User: How does a nanobody grip a surface where greasy leucines and an isoleucine sit among charged side chains and exposed backbone? The target is translation initiation factor IF-1 from Mycoplasmopsis synoviae.

Target sequence: MAKDAIKLRAKVLEAYSMDDYLVELENKQQIKAKISGKMRVNRIRILPGDLVDVELSSYDLTKGRITYRHK

Starting nanobody: QVQLVESGGALVQPGGSLRLSCAASGFISSILQMRWYRQAPGKEREWVAAINVKGGKTTYEDSVKGRFTISRDDARNTVYLQMNSLKPEDTAVYYCAAITVERDDDSDRYSLYDHWGQGTQVTVSS

Structure prediction before any mutation:
């Protein structure tokens, strides 16, 4: 029926910790996002201002998972 | 391509009740969430309530919890806000909003869009 995961473009606004970030979606909505385990294993560093892909559940638009950092 | 039309705003006495409606039309299959916002004169627009299309989860701003109920009629693509125990501080223009998703061109990525109705005036006065 419906896609349960939605991949969106976002900009990182703040880092709360090594794993937790505040990101801004294209519609200006701000959500909390955690870095994916794959990115953590690959030691991807994320800074305010970076553009990222964030995956959200269509069931909960308040949280996301960062799955990719654009150069 | 999504249109929202609010209705039901009125003048009511404190303690009264009112039901607002928001009818959605156009490309409604793209709607992920419906929301109500309100804006009182001289204040910023504030979020009031939301309902997810999938799963039907509802959330509310603290000051309306227990008094307002958001609900959705899937068959009519209409969202309601039942407002009980109204107070003068609930006086505002109430806006319906929809969060839609569209897939980007030949991509596995999506974009989110906000759609807004025209607003409906609710006035609570003694």
């Amino acid at each position: 029926m419906a896609k349960d995961a939605i991949k969106l473009r976002a900009k990182v606004l703040e880092a709360y910790s090594m794993d937790d970030y505040l990101v801004e979606l294209e519609n200006k909505q701000q959500i909390k996002a955690k870095i994916s385990g794959k990115m953590r294993v690959n030691r991807i560093r994320i800074l305010p201002g970076d553009l990222v892909d964030v995956e959200l559940s269509s069931y909960d638009l308040t949280k996301g998972r960062i799955t990719y950092r654009h150069k | 391509q999504v249109q929202l039309v609010e209705s039901g705003g009125a003048l009511v006495q404190p303690g009264g009740s009112l039901r607002l409606s928001c009818a959605a039309s156009g490309f409604i299959s793209s709607i992920l969430q419906m929301r109500w916002y309100r804006q009182a004169p001289g204040k910023e627009r504030e979020w009031v309530a939301a309902i997810n299309v999938k799963g039907g989860k509802t959330t509310y701003e603290d000051s309306v919890k227990g008094r307002f109920t958001i609900s959705r009629d899937d068959a009519r693509n209409t969202v309601y806000l039942q407002m009980n125990s109204l107070k003068p501080e609930d006086t505002a223009v109430y806006y319906c909003a929809a969060i839609t998703v569209e897939r980007d061109d030949d991509s596995d990525r999506y974009s989110l869009y906000d759609h807004w109705g025209q607003g409906t005036q609710v006035t609570v006065s003694s």

Advisor: It has to cover the nonpolar groups while leaving the polar ones a partner or access to water. All structures and binding effects here are inferred by computation, not observed. Numbering is sequential along each chain, and mutations are always in the nanobody. Each round is compared with the parent sequence, the best design so far.

User: What do D104Y and R109L do in CDR3?

Advisor: D104 has no stable contact. R109 lies against target L8 and R9 and forms a salt bridge with target D53, but sits near the target's positive K7 and R9. The variant ranks about level, so the parent stays. L109 packs along target K7, L8 and R9, Y104 finds no partner, and binder D108 loses its salt bridge to target K7. Reduced repulsion may offset the lost ion pairs.

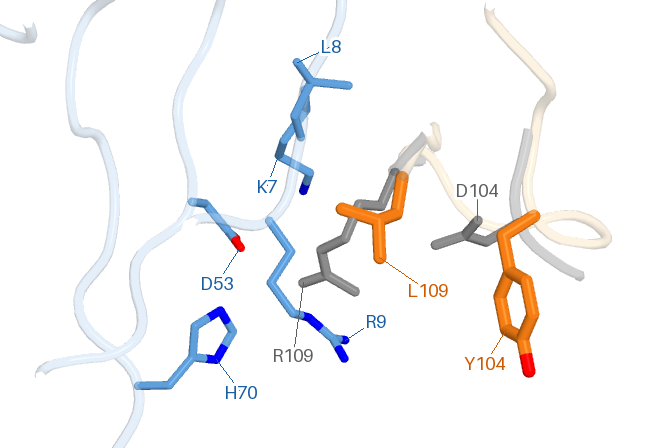
R109L and D104Y, with old side chains gray, new ones orange, and target K7, L8, R9, D53 and H70 blue. These views use one predicted model apiece and draw its polar contacts as dashes; some don't hold up in repeat predictions, and the text doesn't count them.

User: And K54L with I99K?

Advisor: K54, in CDR2, hydrogen-bonds to the target's S58 and K3 backbone and rests on its Y59; I99 grazes target N27. The calculation strongly disfavors the pair. It finds no reliable binding arrangement, so contacts cannot explain the drop.

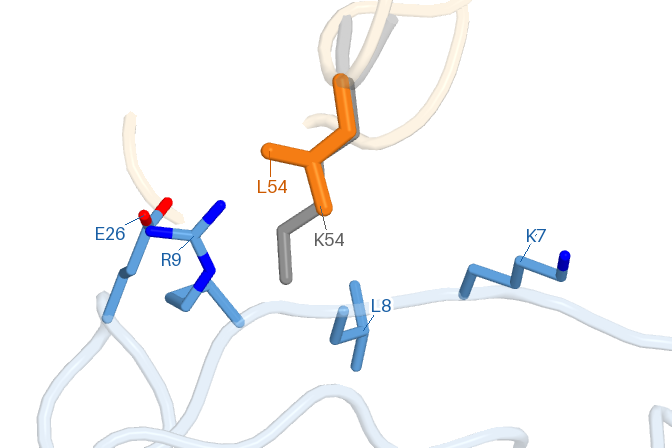
K54L with target K7, L8, R9 and E26, the parent overlaid on the new pose.

User: What about Y110F with L112N?

Advisor: Y110 touches target K3 and I6 and pairs its backbone with target K7; L112 covers target L8 and N27. This is a poorer predicted binder, with uncertain placement. Polar asparagine may be an unsuitable cover for target L8.

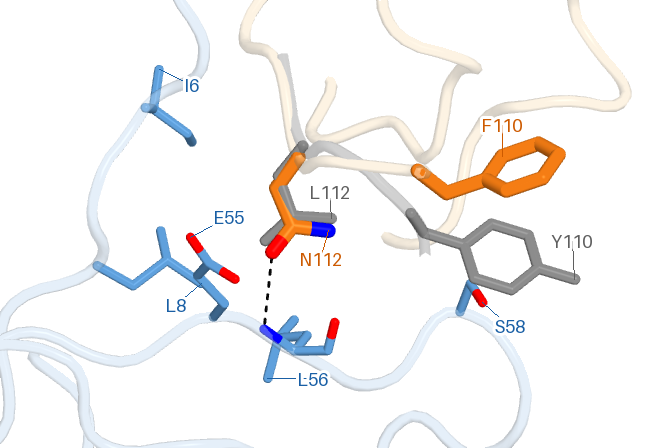
L112N and Y110F with target I6, L8, E55, L56 and S58, the parent overlaid on the new pose.

User: K54Y, S111E and D114N?

Advisor: K54, S111 and D114 hydrogen-bond to target S58, E26 and N27, respectively. The variant ranks lower and has no dependable pose. Glutamate might repel target E26, but that mutation is not isolated.

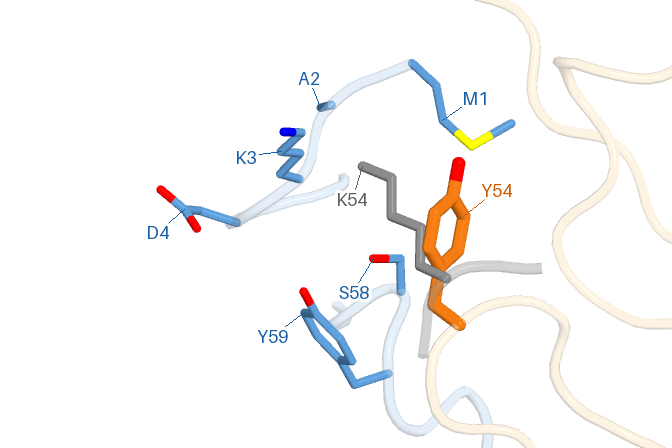
K54Y with target M1, A2, K3, D4, S58 and Y59.

User: How does Y110F fare alongside I28T?

Advisor: I28, in CDR1, has no lasting contact, while Y110 lies against target K3 and I6. The pair is slightly favored and enters the parent sequence. F110 keeps the packing with target I6 and the backbone bond, T28 stays unengaged, and binder K57 gains a salt bridge to target D60. The tyrosine hydroxyl appears dispensable, which points to L112N in the earlier loss.

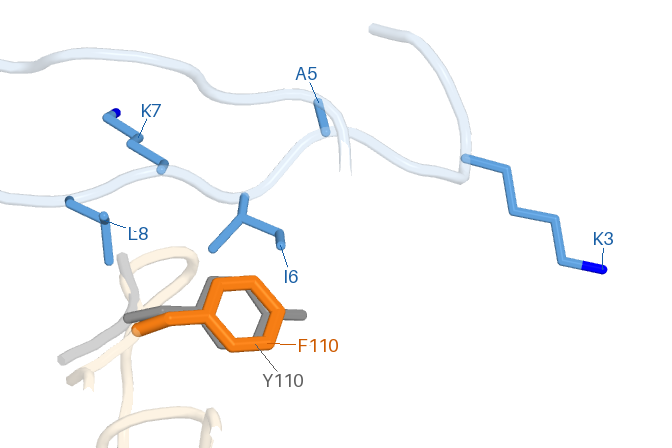
Y110F with target K3, A5, I6, K7 and L8.

User: What does D104Y do alone?

Advisor: D104 still has no target partner. The mutant is expected to be a weaker binder. Y104 makes no steady contact either, while binder R109 shifts its salt bridge from target D53 to E26 and binder D114 loses packing with target N27. The cost may be indirect.

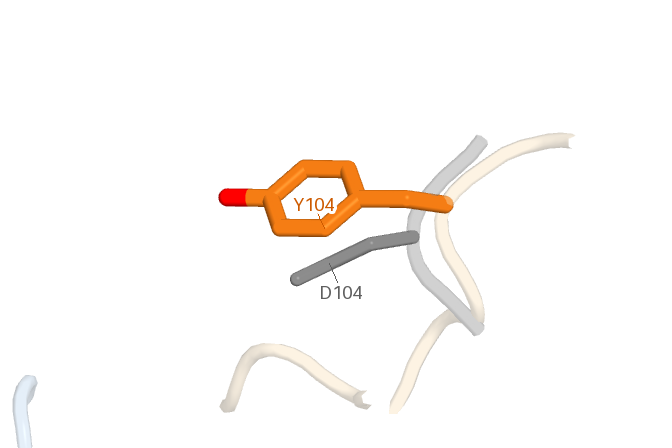
D104Y, with no target residue close enough to draw.

User: N52M with K54L?

Advisor: N52 hydrogen-bonds to the backbone of target Y59; in this parent, K54 rests on that tyrosine and pairs with target D4. The variant ranks far lower and cannot be placed reliably. Neither replacement can make those polar bonds, a plausible cause.

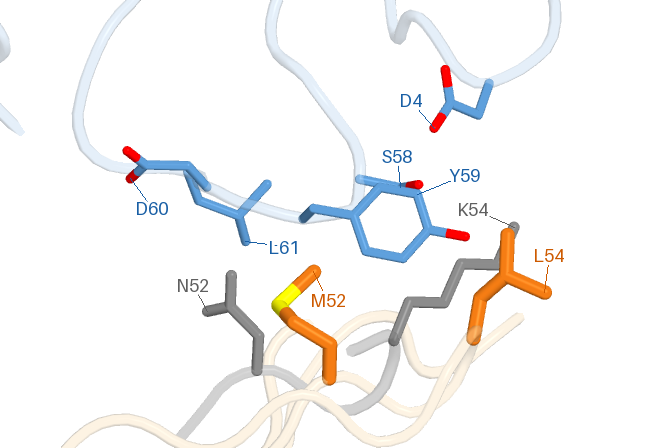
N52M and K54L with target D4, S58, Y59, D60 and L61.

User: What happens with Q33D, D104Y and S111T?

Advisor: Q33 touches target L61, D104 is unengaged, and S111 brushes target L8 and E26. The result is a better predicted binder and becomes the parent. Contacts at the mutated positions hardly change, but binder N52 and K54 gain hydrogen bonds to target S58, and N52 packs against target Y59. Binder R109 loses target D53. Better seating of CDR2 may explain the gain, though no single mutation can take credit.

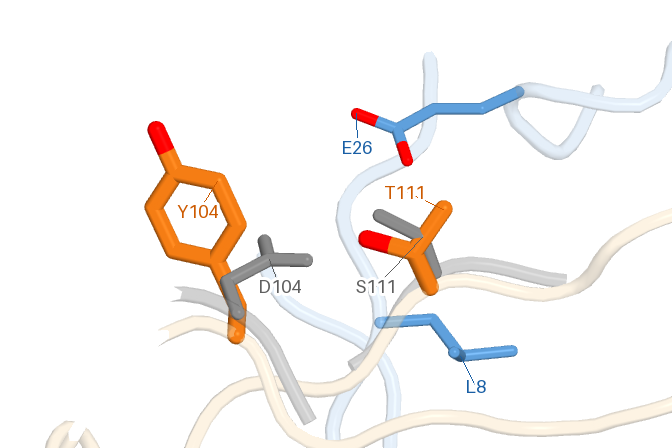
S111T and D104Y with target L8 and E26.

User: V101I with R109L?

Advisor: V101 just reaches target I6; R109 pairs with target E26 but lies against the like-charged target R9. The ranking is essentially unchanged, and neither is kept. I101 meets target I6 and L109 covers target K7, L8 and R9, yet the added packing brings no evident benefit.

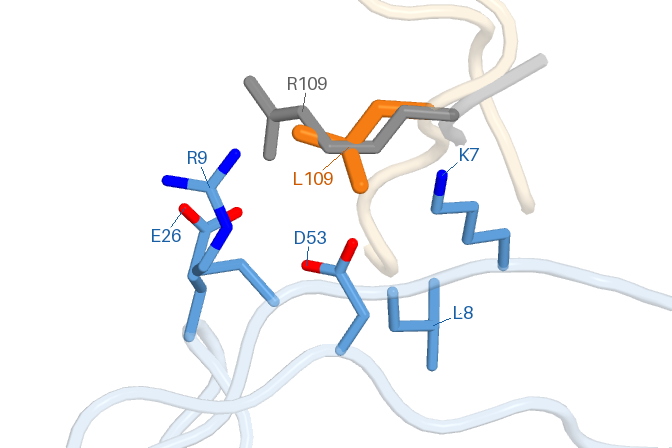
R109L with target K7, L8, R9, E26 and D53.

User: And V101I with D106G?

Advisor: V101 skims target I6, and D106 has no steady partner. The calculation shows no clear preference, so the parent stands. Again I101 packs against target I6 without an apparent reward.

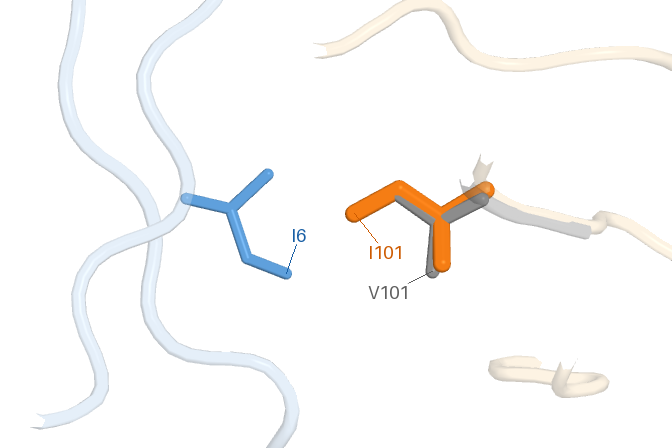
V101I with target I6.

User: What about R35K, R109N and L112M?

Advisor: R35 lightly contacts target Q29 and L61, R109 pairs with target E26, and L112 covers target L8. This is a much poorer predicted binder. Without a trustworthy pose, the loss cannot be traced to any one contact.

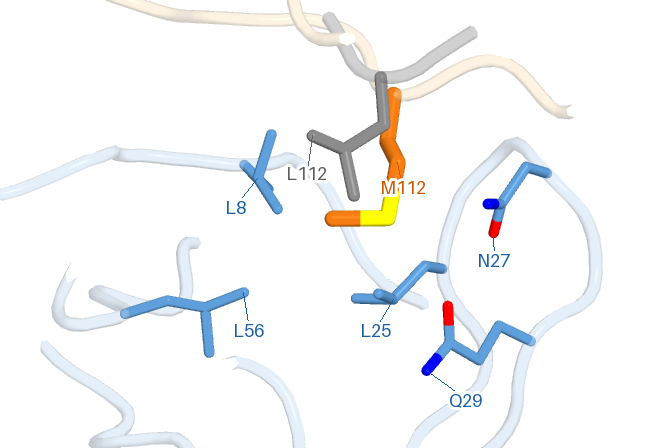
L112M with target L8, L25, N27, Q29 and L56.

User: K54M with R109D?

Advisor: K54 engages target S58 and Y59, and R109 engages target R9 and E26. The pair is strongly disfavored, with no settled placement. Methionine lacks lysine's hydrogen-bond donor, and aspartate could repel target E26; either might contribute.

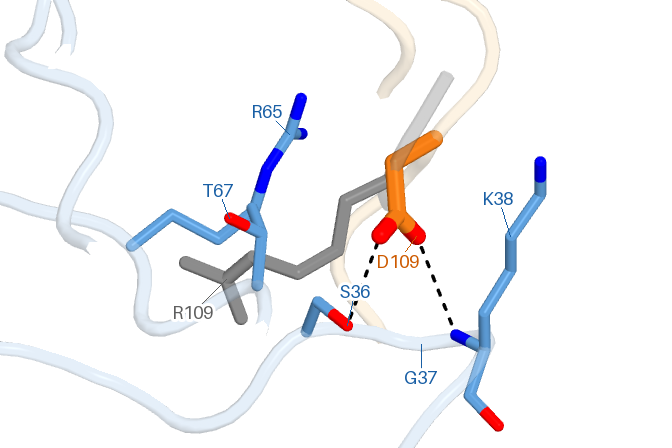
R109D with target S36, G37, K38, R65 and T67, the parent overlaid on the new pose.

User: How about E102R with R109L?

Advisor: E102 has no stable contact, and R109 still meets target R9 and E26. This variant is expected to be a stronger binder, and both mutations carry forward. L109 packs against target K7 and L8, binder Y104 gains a hydrogen bond to target E26, and R102 has no steady partner. Leucine plausibly suits this stretch by avoiding repulsion, but both earlier rounds containing it come out level. E102R or the combination may therefore matter, perhaps through loop shape.

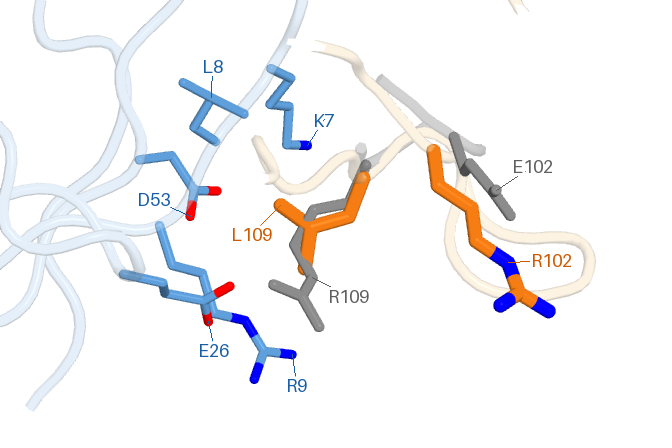
R109L and E102R with target K7, L8, R9, E26 and D53.

User: T100V with V101I?

Advisor: T100 has no regular contact, and V101 grazes target I6. The variant ranks lower. I101 packs against target I6, but binder R35, K57 and Y104 lose their polar links to target Q29, D60 and E26. Because the other V101I rounds are neutral, suspicion falls on V100, which may shift the loop without itself engaging the target.

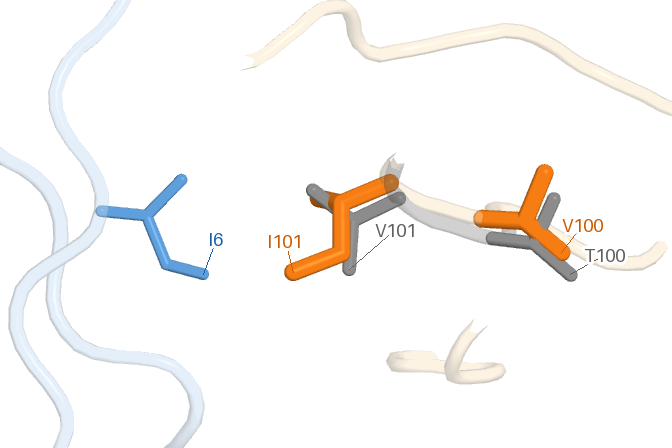
V101I and T100V with target I6.

User: What does Y113T do?

Advisor: Y113 makes no persistent target contact. Predicted binding is about the same, and the parent is retained. Threonine is equally unengaged, consistent with a minor role here.

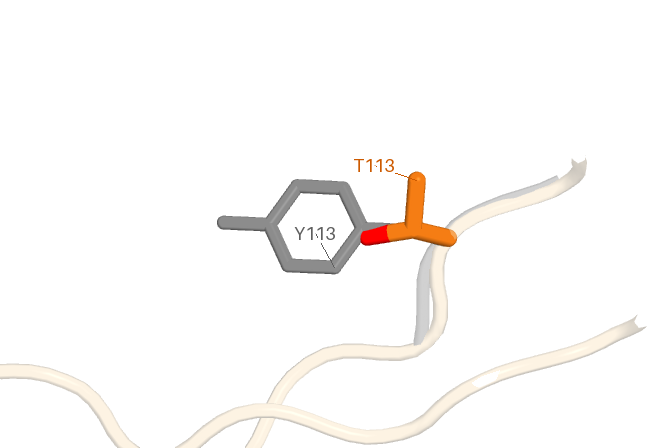
Y113T, with no target residue near enough to show.

User: And D106G by itself?

Advisor: D106 has no steady partner on the target. The mutant ranks slightly higher and becomes the parent. Glycine adds no contact, so the interface does not explain this. Extra backbone freedom or one less charge might help, though only modestly, given the level result alongside V101I.

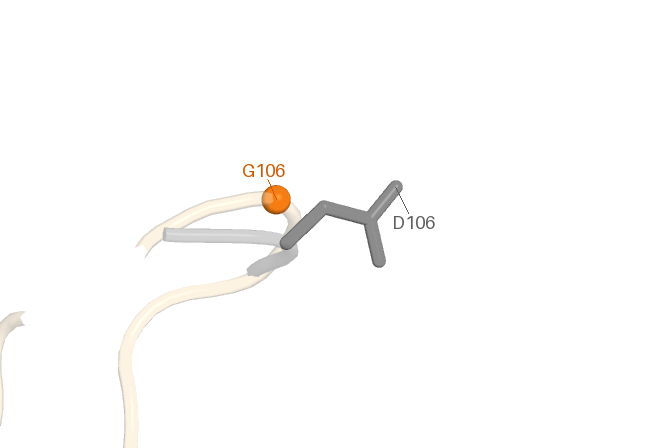
D106G, with no target residue within drawing range.

User: What about D33Q, Y104L and F110Y?

Advisor: D33 touches target L61, Y104 hydrogen-bonds to target E26, and F110 engages target I6 and K7. The variant is expected to be a much weaker binder. Q33 and Y110 preserve their positions' contacts, but L104 loses target E26, and binder N52 and K54 lose their bonds to target S58. Those CDR2 bonds arrive in the round that introduces D33, suggesting an indirect role that these combined mutations cannot confirm.

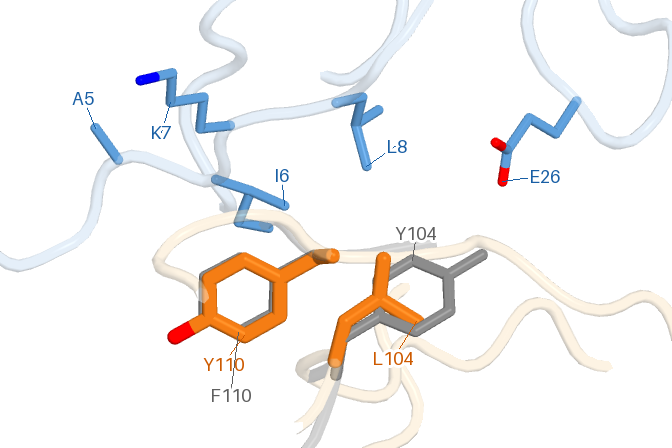
F110Y and Y104L with target A5, I6, K7, L8 and E26.

User: F110W?

Advisor: F110 rests on target I6 and bonds backbone to backbone with target K7. The calculation disfavors the mutation. W110 keeps both interactions and adds packing with target M1 and K7, so lost contacts are not the explanation. The larger ring may simply fit less comfortably.

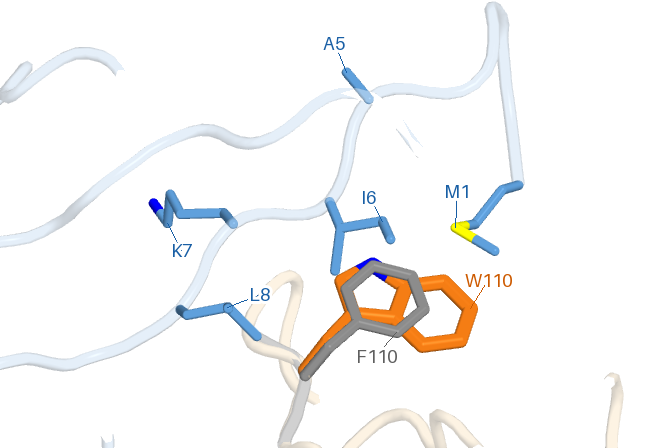
F110W with target M1, A5, I6, K7 and L8.

User: Which design ranks highest overall?

Advisor: The one carrying I28T, Q33D, E102R, D104Y, D106G, R109L, Y110F and S111T. It is a far better predicted binder than the start, although its modelled interface is only moderately confident.

Its sequence: QVQLVESGGALVQPGGSLRLSCAASGFTSSILDMRWYRQAPGKEREWVAAINVKGGKTTYEDSVKGRFTISRDDARNTVYLQMNSLKPEDTAVYYCAAITVRRYDGSDLFTLYDHWGQGTQVTVSS

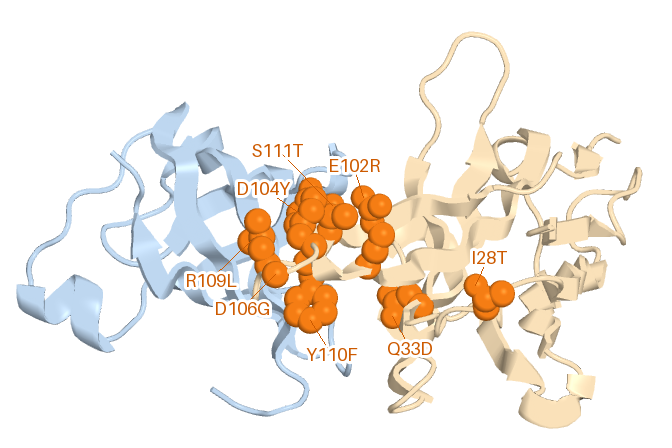
The whole final complex, with the target pale blue, the binder pale orange, and side chains that differ from the start as orange spheres.

User: So what does this target want from a binder?

Advisor: The predictions favor a CDR3 that pairs backbone with the target strand from I6 to R9 and covers it with nonpolar side chains: binder L109, F110 and L112. Polar partners surround that patch, with binder D108 meeting target K7, binder Y104 and T111 meeting target E26, and binder D114 and R35 meeting target N27 and Q29. Binder Y104 and L109 are favored only in certain combinations.

At the target loop from S58 to L61, the predictions favor keeping hydrogen-bond donors at binder N52 and K54. Binder K57 supplies a positive charge for target D60, and binder L32, D33 and I99 pack around target L61.

They argue against tryptophan at binder position 110 and, less directly, against replacing binder K54 or L112, since every such variant ranks lower but also carries other mutations. Extra packing alone, as with isoleucine at binder position 101, brings no predicted gain.